# Nanobody substitutions against a Pseudomonas DUF1654 domain-containing protein

Target sequence: MEAHSLDRQSAKTYAALTRRIHAAVHSRLAQAEHQVIIRREPHESQSDWDRLIEEIRDAEVVTITPRPDGSAHLAWYVENEL

Starting nanobody (VHH) sequence: EVQLVESGGGVVQPGGSLRLSCVASRIPSIFLMEAWYRQTPGNQRDWLATIDYYGVINYADSVKGRFTVSRDNAKNTVYLQMNSLRPEDTALYYCRDEVLRYWGQGTLVTVSS

This is the structural model for those sequences.
Amino acid sequence: MEAHSLDRQSAKTYAALTRRIHAAVHSRLAQAEHQVIIRREPHESQSDWDRLIEEIRDAEVVTITPRPDGSAHLAWYVENEL
Amino acid sequence: EVQLVESGGGVVQPGGSLRLSCVASRIPSIFLMEAWYRQTPGNQRDWLATIDYYGVINYADSVKGRFTVSRDNAKNTVYLQMNSLRPEDTALYYCRDEVLRYWGQGTLVTVSS
């Protein structure tokens, strides 16, 4: 039980982080500017954050730039709409 | 590289059904919001439905009740189940990621007797 509970807790914390960042990326402003600044909240684990950053870094169309205050700037190219 | 690949198009008779698939490659989960569109020659692409990573779905009124969208996050795949097909559903069907605004190549659906 304990081993499965820890695995479920790790999956739950990562899912909560990705849901929060998903909301930031889909915000009206981020969608209009094709960019957003994201930050780890104090309650979020550094390992979950690092995992998410690596997933983003692997994407070819998303540029991630570290900022001096520890946040990250995300920018993505979109094709022009007809 | 990022890719969206549609499949499942073909020729069916009126009243028939088809299931289209859209496989997304190398798009992080935080950017996933896929939509289905279709296009006939000489016309703009028409939005049909949108589904986000968490399963929130919206449909165009023109297809509500006949088309159903679903997703399998383990496969990074979105499906379009099309039922009660009509000749006017004949079109090139596209998958698009709405955040990155990246299009697939399309899959052709022909509804004719």

The site spans a helical face of the target (T18, R19, I21, H22, V25, H26), nearby I56, A59, V61 and V62, and the C-terminal loop from W76 onward. The starting binder meets the helical face mainly with CDR1 and CDR2, and the loop with CDR3. Numbering is sequential along each chain, with no antibody scheme applied.

All structures and binding outcomes here are computed, not measured. Each design edits the running best, initially the starting sequence, and substitutions always name binder residues.

## 1. Y54F

In CDR2, Y54 lies against target R19 and H22 and hydrogen bonds to the R19 backbone. With Y54F installed, the binder is predicted to be about equivalent, so Y54 stays. F54 loses the hydrogen bond but keeps both neighbors and adds target T18, suggesting that the ring matters more than its hydroxyl.

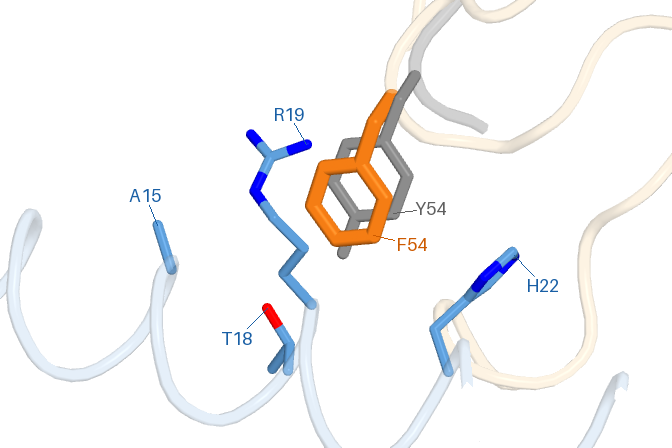
Y54F near target T18, R19 and H22, with the old side chain gray, the new one orange and target residues blue. Only one of the repeated predictions is pictured each time, with dashes for its possible hydrogen bonds; the text follows the consensus of the predictions, so the two can differ.

## 2. Y54Q/E98Y/R101L

Besides Y54, this changes two CDR3 residues: E98, which grazes target Q31, and R101, which rests on target V78. Edited this way, the binder is expected to bind far less strongly and is set aside. It cannot be placed reliably on the target. Losing the ring at 54 may contribute, but the substitutions cannot be separated.

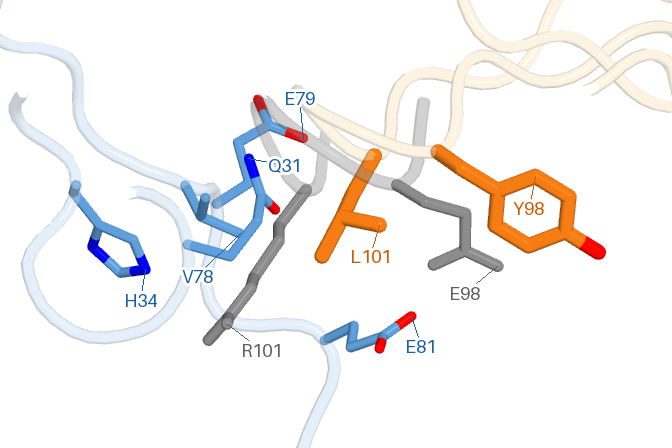
R101L and E98Y with target Q31, V78, E79 and E81.

## 3. M33V/D52Q/Y102W

M33 in CDR1 contacts target H26, D52 in CDR2 contacts target H22, and Y102 in CDR3 skims target E79. The variant should bind less tightly than the running best in the model, and is dropped. V33 keeps H26, while Q52 only brushes H22. W102 reaches target V61 and E79 and hydrogen bonds to the Y77 backbone, but these gains may not offset a looser fit along the helix.

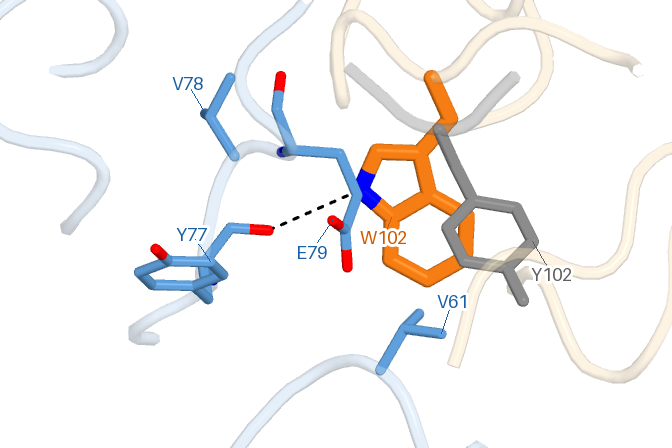
Y102W with target V61, Y77, V78 and E79.

## 4. L32M/Y54I/L100Y

L32 in CDR1 lightly touches target H22 and H26, Y54 covers R19 and H22, and L100 in CDR3 sits against target V61 and W76. This variant is predicted to show weaker binding and is not kept. Its placement is uncertain. Plausible costs are a branched side chain replacing the flat ring at 54 and a hydroxyl entering the nonpolar patch at 100.

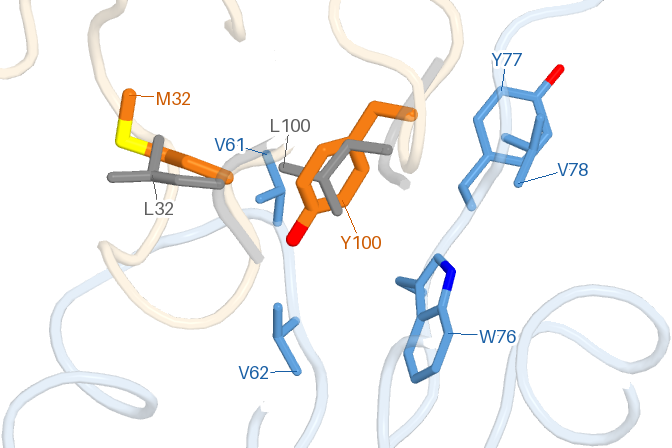
L100Y and L32M with target V61, V62, W76 and Y77.

## 5. S29K/M33K/R101G

S29 in CDR1 grazes target H22 and E55, M33 contacts H26, and R101 contacts V78. For the binder carrying these substitutions, the computed association is favored, and it becomes the running best. K29 makes only light contacts, K33 keeps H26, and G101 largely gives up V78. Binder L100 gains a backbone-to-backbone hydrogen bond with target E79. Glycine's flexibility may let CDR3 settle against the target loop, though no substitution is tested alone.

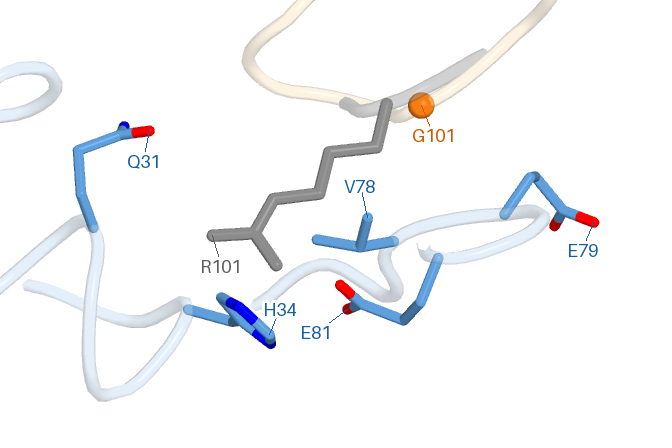
R101G with target V78, E79 and E81.

## 6. F31G

F31 in CDR1 nestles among target V25, V62 and W76. F31G is predicted to impair binding severely, so F31 stays. No dependable complex emerges. Glycine presumably leaves this hydrophobic pocket empty and loosens CDR1, pointing to position 31 as an anchor.

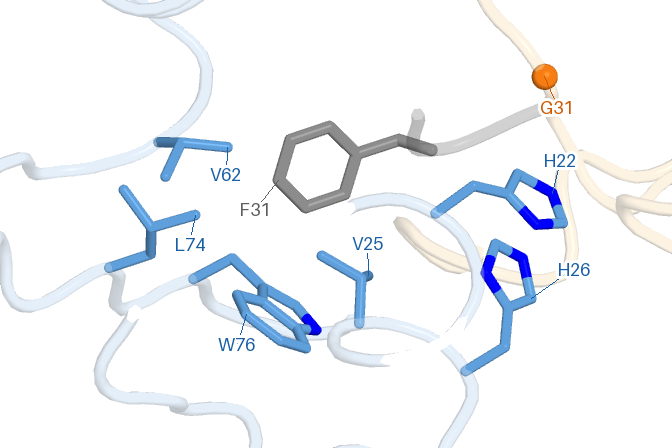
F31G laid onto the earlier design's pose, with target V25, V62 and W76.

## 7. R26M/I30T/L100K

In CDR1, R26 skims target A59, while I30 fits against target I21, H22 and I56. L100 covers V61 and W76. With all three substitutions installed, the binder is predicted to be far inferior and is discarded. The model finds no convincing placement. Putting a hydroxyl at 30 and a charge at 100 probably spoils hydrophobic contacts, though their shares are unknown.

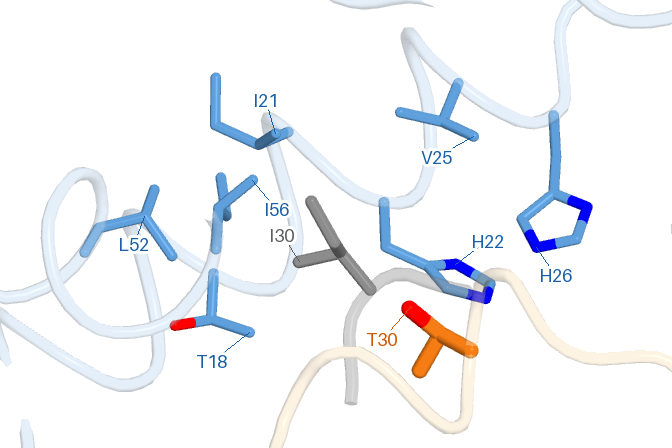
I30T with target I21, H22, L52 and I56.

## 8. Y54H/G101S

Y54 lies along target R19 and H22, and G101 sits loosely beside V78, E79 and N80. If edited at both positions, the binder is expected to bind much less strongly, so neither change is kept. H54 retains its neighbors without the hydrogen bond to R19. S101 contacts V78 and hydrogen bonds to target E81, but the L100–E79 backbone bond disappears. That loss or the smaller, more polar ring at 54 could be responsible.

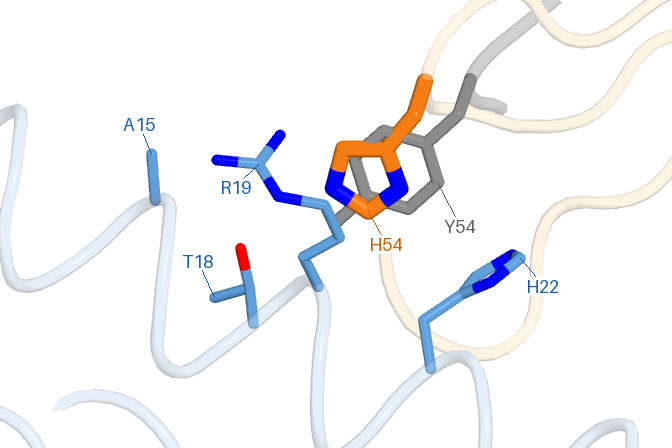
Y54H with target T18, R19 and H22.

## 9. I30N/L100F

I30 contacts target I21, H22 and I56, and L100 contacts V61 and W76. The I30N/L100F variant should, by prediction, bind far less tightly than the running best, and is dropped. It has no trustworthy pose. Asparagine seems a poor partner for the target's isoleucines, although this design alone cannot clear F100.

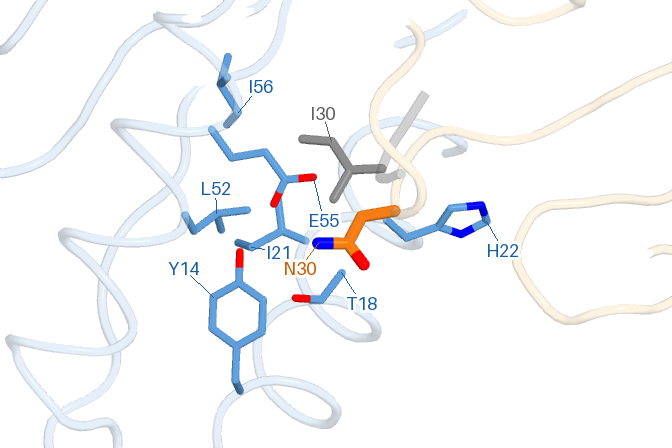
I30N laid onto the earlier design's pose, with target I21, H22 and I56.

## 10. K33A/L100F

K33 rests on target H26, and L100 on V61 and W76. This variant is expected to show binding on par with the running best, which stays unchanged. A33 only grazes H26, while F100 keeps leucine's contacts, including the backbone bond to E79, and adds target V62. Unless the two effects cancel, both substitutions are tolerated, making I30N the likelier cause in design 9.

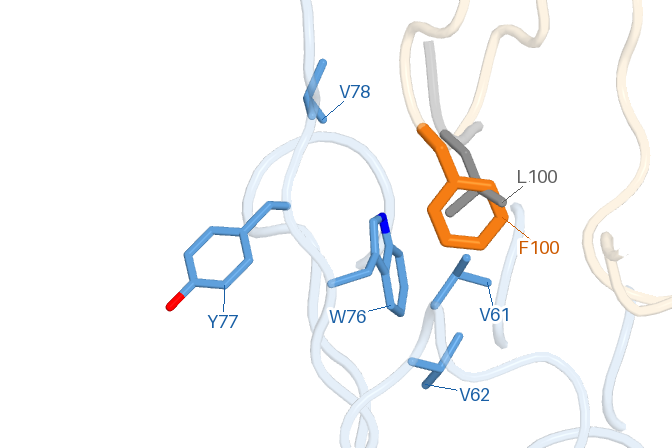
L100F with target V61, V62 and W76.

## 11. F31A/K33N/Y54D

F31 fills the target's V25/V62/W76 pocket, K33 contacts H26, and Y54 covers R19 and H22. For this variant, the modeled association is strongly disfavored, and it is set aside. N33 keeps H26 and D54 forms a salt bridge with R19, but A31 has no lasting target contact and the L100–E79 bond is lost. As with F31G, the vacated pocket is a likely cost, and the salt bridge does not rescue the design.

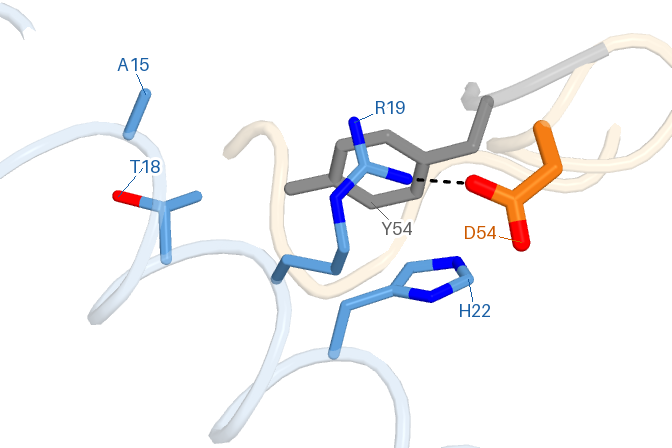
Y54D with target T18, R19 and H22.

## 12. P28S/F31Y/L100Y

P28 in CDR1 touches target A59, while F31 and L100 both adjoin target W76. Together these substitutions are predicted to impair binding greatly, and none is carried forward. The binder's position is unresolved. The tyrosine hydroxyls may be hard to bury in this nonpolar region, and losing proline may relax CDR1.

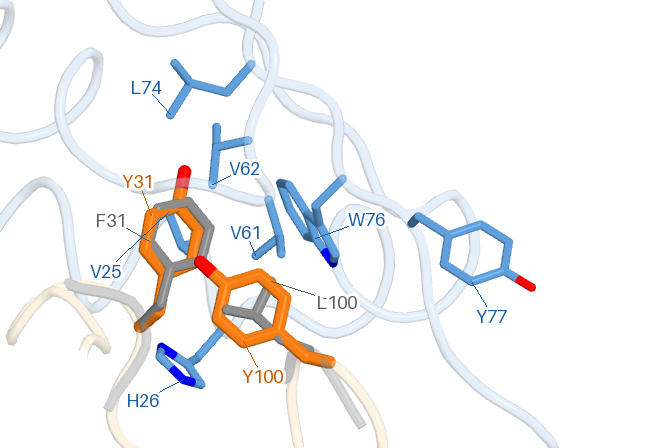
L100Y and F31Y with target V25, V61, V62 and W76.

## 13. D52N/V99L

D52 contacts target H22, and V99 in CDR3 contacts target H26 and W76. With D52N/V99L installed, the binder is predicted to be inferior and is not kept. N52 retains H22 and L99 adds V25. Binder F31 gains target I56 and a backbone hydrogen bond to H26 but loses W76, while I30 loses I21 and H22. The larger leucine may be displacing CDR1.

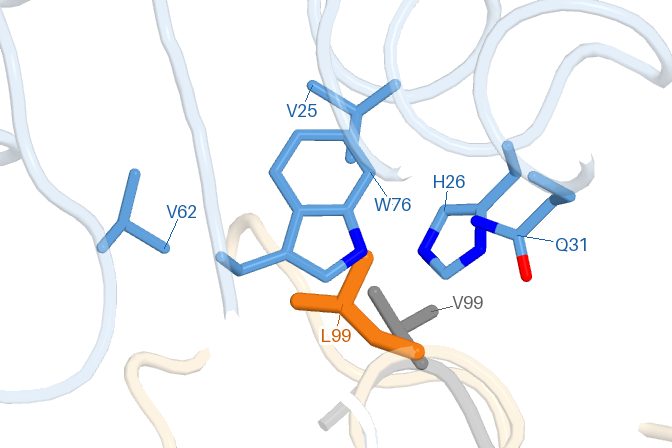
V99L with target V25, H26 and W76.

## 14. F31L

F31 contacts target V25, V62 and W76. If edited by F31L, the binder is expected to bind more strongly, and this becomes the running best. L31 keeps V62 and makes a backbone hydrogen bond to H26, while its V25 and W76 contacts lapse, as does I30's with H22. Leucine may let CDR1 seat better while still supplying the hydrophobic bulk that glycine and alanine lack.

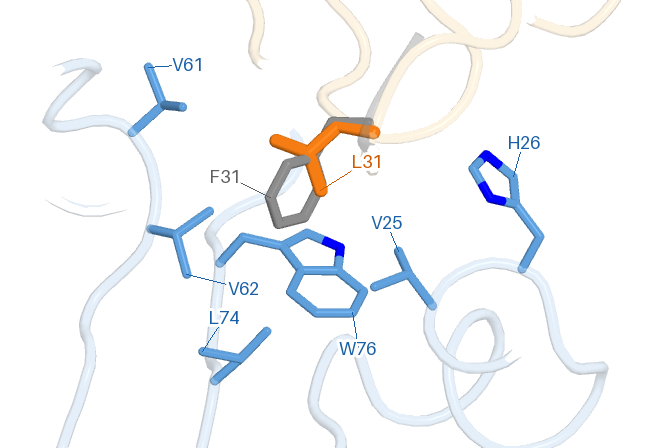
F31L with target V25, H26, V62 and W76.

## 15. L32Q/E98Q

L32 now hydrogen bonds through its backbone to target H22, and E98 grazes target Q31. The L32Q/E98Q variant should bind more tightly in the model, and it takes over as the running best. Both glutamines keep their predecessors' contacts, so the contacts do not explain the gain. Removing a negative charge near the target's acidic C-terminal loop might help, but neither change is isolated.

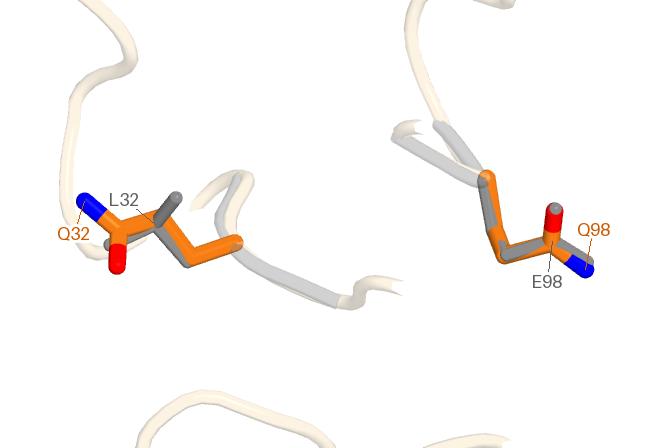
L32Q and E98Q, with no target residue close enough to be drawn.

## 16. L100Y/Y102R

L100 contacts target V61 and W76, and Y102 now lies against E79. This variant is predicted to show far weaker binding and is discarded. R102 forms a salt bridge with E79. Y100 keeps V61 and the backbone bond but loses W76. Since phenylalanine appears tolerated at 100 and every design with tyrosine there fares worse, the hydroxyl is a suspect, though it is never tested alone.

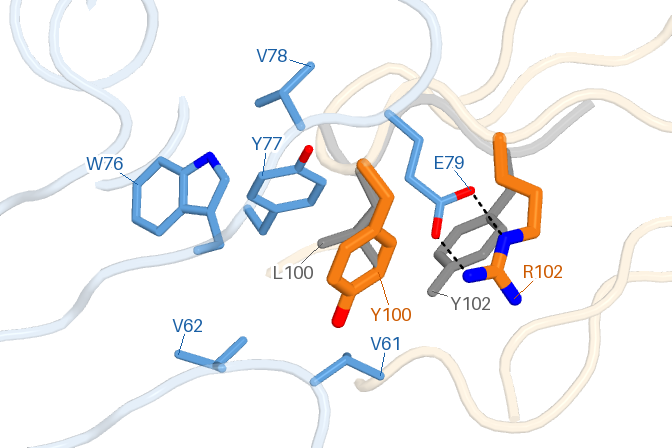
L100Y and Y102R with target V61, W76 and E79.

## 17. K29P/K33R/V99L

K29 now contacts target T18, K33 contacts H26, and V99 contacts H26 and W76. For the binder carrying these substitutions, the computed association is heavily disfavored, and the running best stands. P29 leaves T18, R33 keeps H26, and L99 again reaches V25. Binder I30 trades I21 and I56 for T18 and E55, and L31 trades V62 for V25. Proline's rigidity or crowding by L99, as suspected in design 13, could be shifting these anchors.

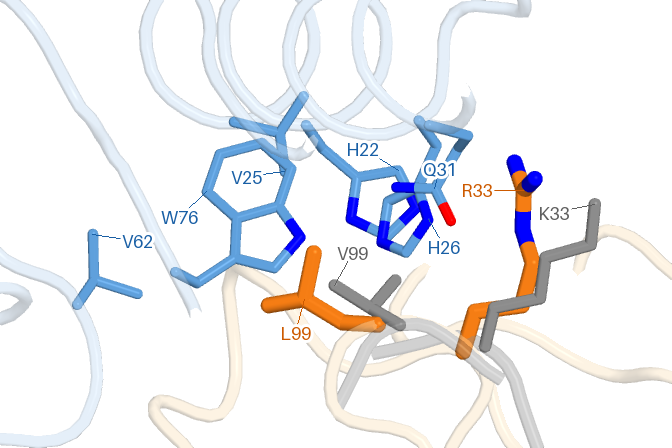
V99L and K33R with target H22, V25, H26 and W76.

## 18. R26Q

Binder R26 only brushes target A59. R26Q is predicted to leave binding about where it is, so R26 stays. Q26 makes the same glancing contact, suggesting that the charge at this peripheral position matters little.

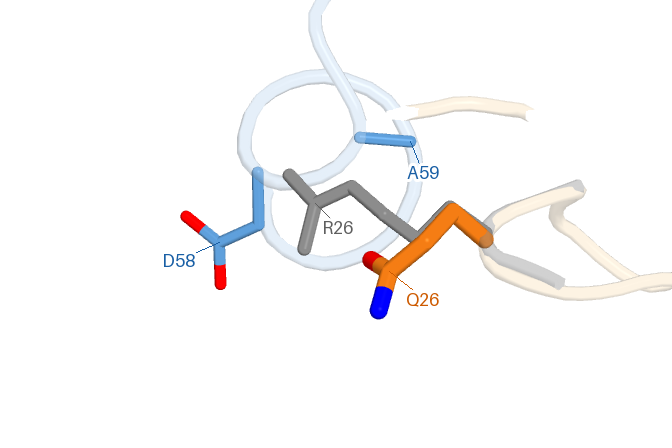
R26Q with target D58 and A59.

## The best design and what the target wants

Design 15 is the best overall, carrying S29K/F31L/L32Q/M33K/E98Q/R101G. It has a confidently modeled interface and is predicted to bind far better than the start.

Final sequence: EVQLVESGGGVVQPGGSLRLSCVASRIPKILQKEAWYRQTPGNQRDWLATIDYYGVINYADSVKGRFTVSRDNAKNTVYLQMNSLRPEDTALYYCRDQVLGYWGQGTLVTVSS

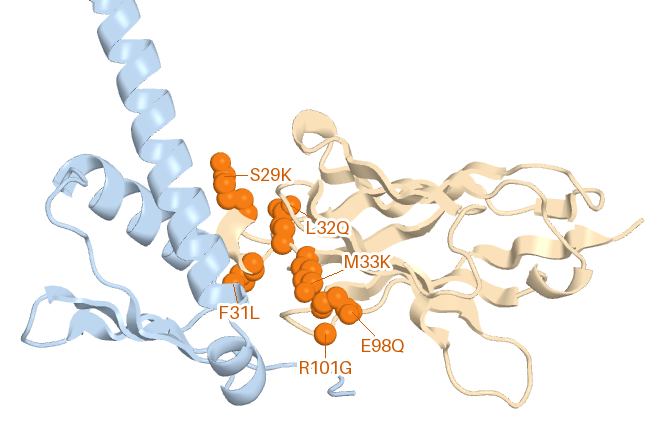
The final complex, with the target pale blue, the binder pale orange and side chains that differ from the start as orange spheres.

The predictions favor hydrophobic anchors at binder positions 30, 31, 99 and 100. Isoleucine at 30 meets target I21 and I56, and leucine at 31, preferred over phenylalanine, meets V62. Valine at 99 and leucine at 100 flank target W76, with phenylalanine apparently acceptable at 100. Position 54 does best with tyrosine or phenylalanine against target R19 and H22.

The favored design also makes backbone hydrogen bonds from binder 31 and 32 to target H26 and H22, and from 100 to E79, the last arriving with the design that introduces G101. Binder Y37, R96 and W103 add contacts around target N80 and L82. Positions 26 and 33 appear more permissive.

The predictions argue most directly against emptying position 31. On evidence from combined substitutions, they also disfavor polar residues at 30, tyrosine or lysine at 100, leucine at 99, and smaller or polar replacements for the ring at 54. New salt bridges do not rescue designs that give up hydrophobic contacts at the anchors.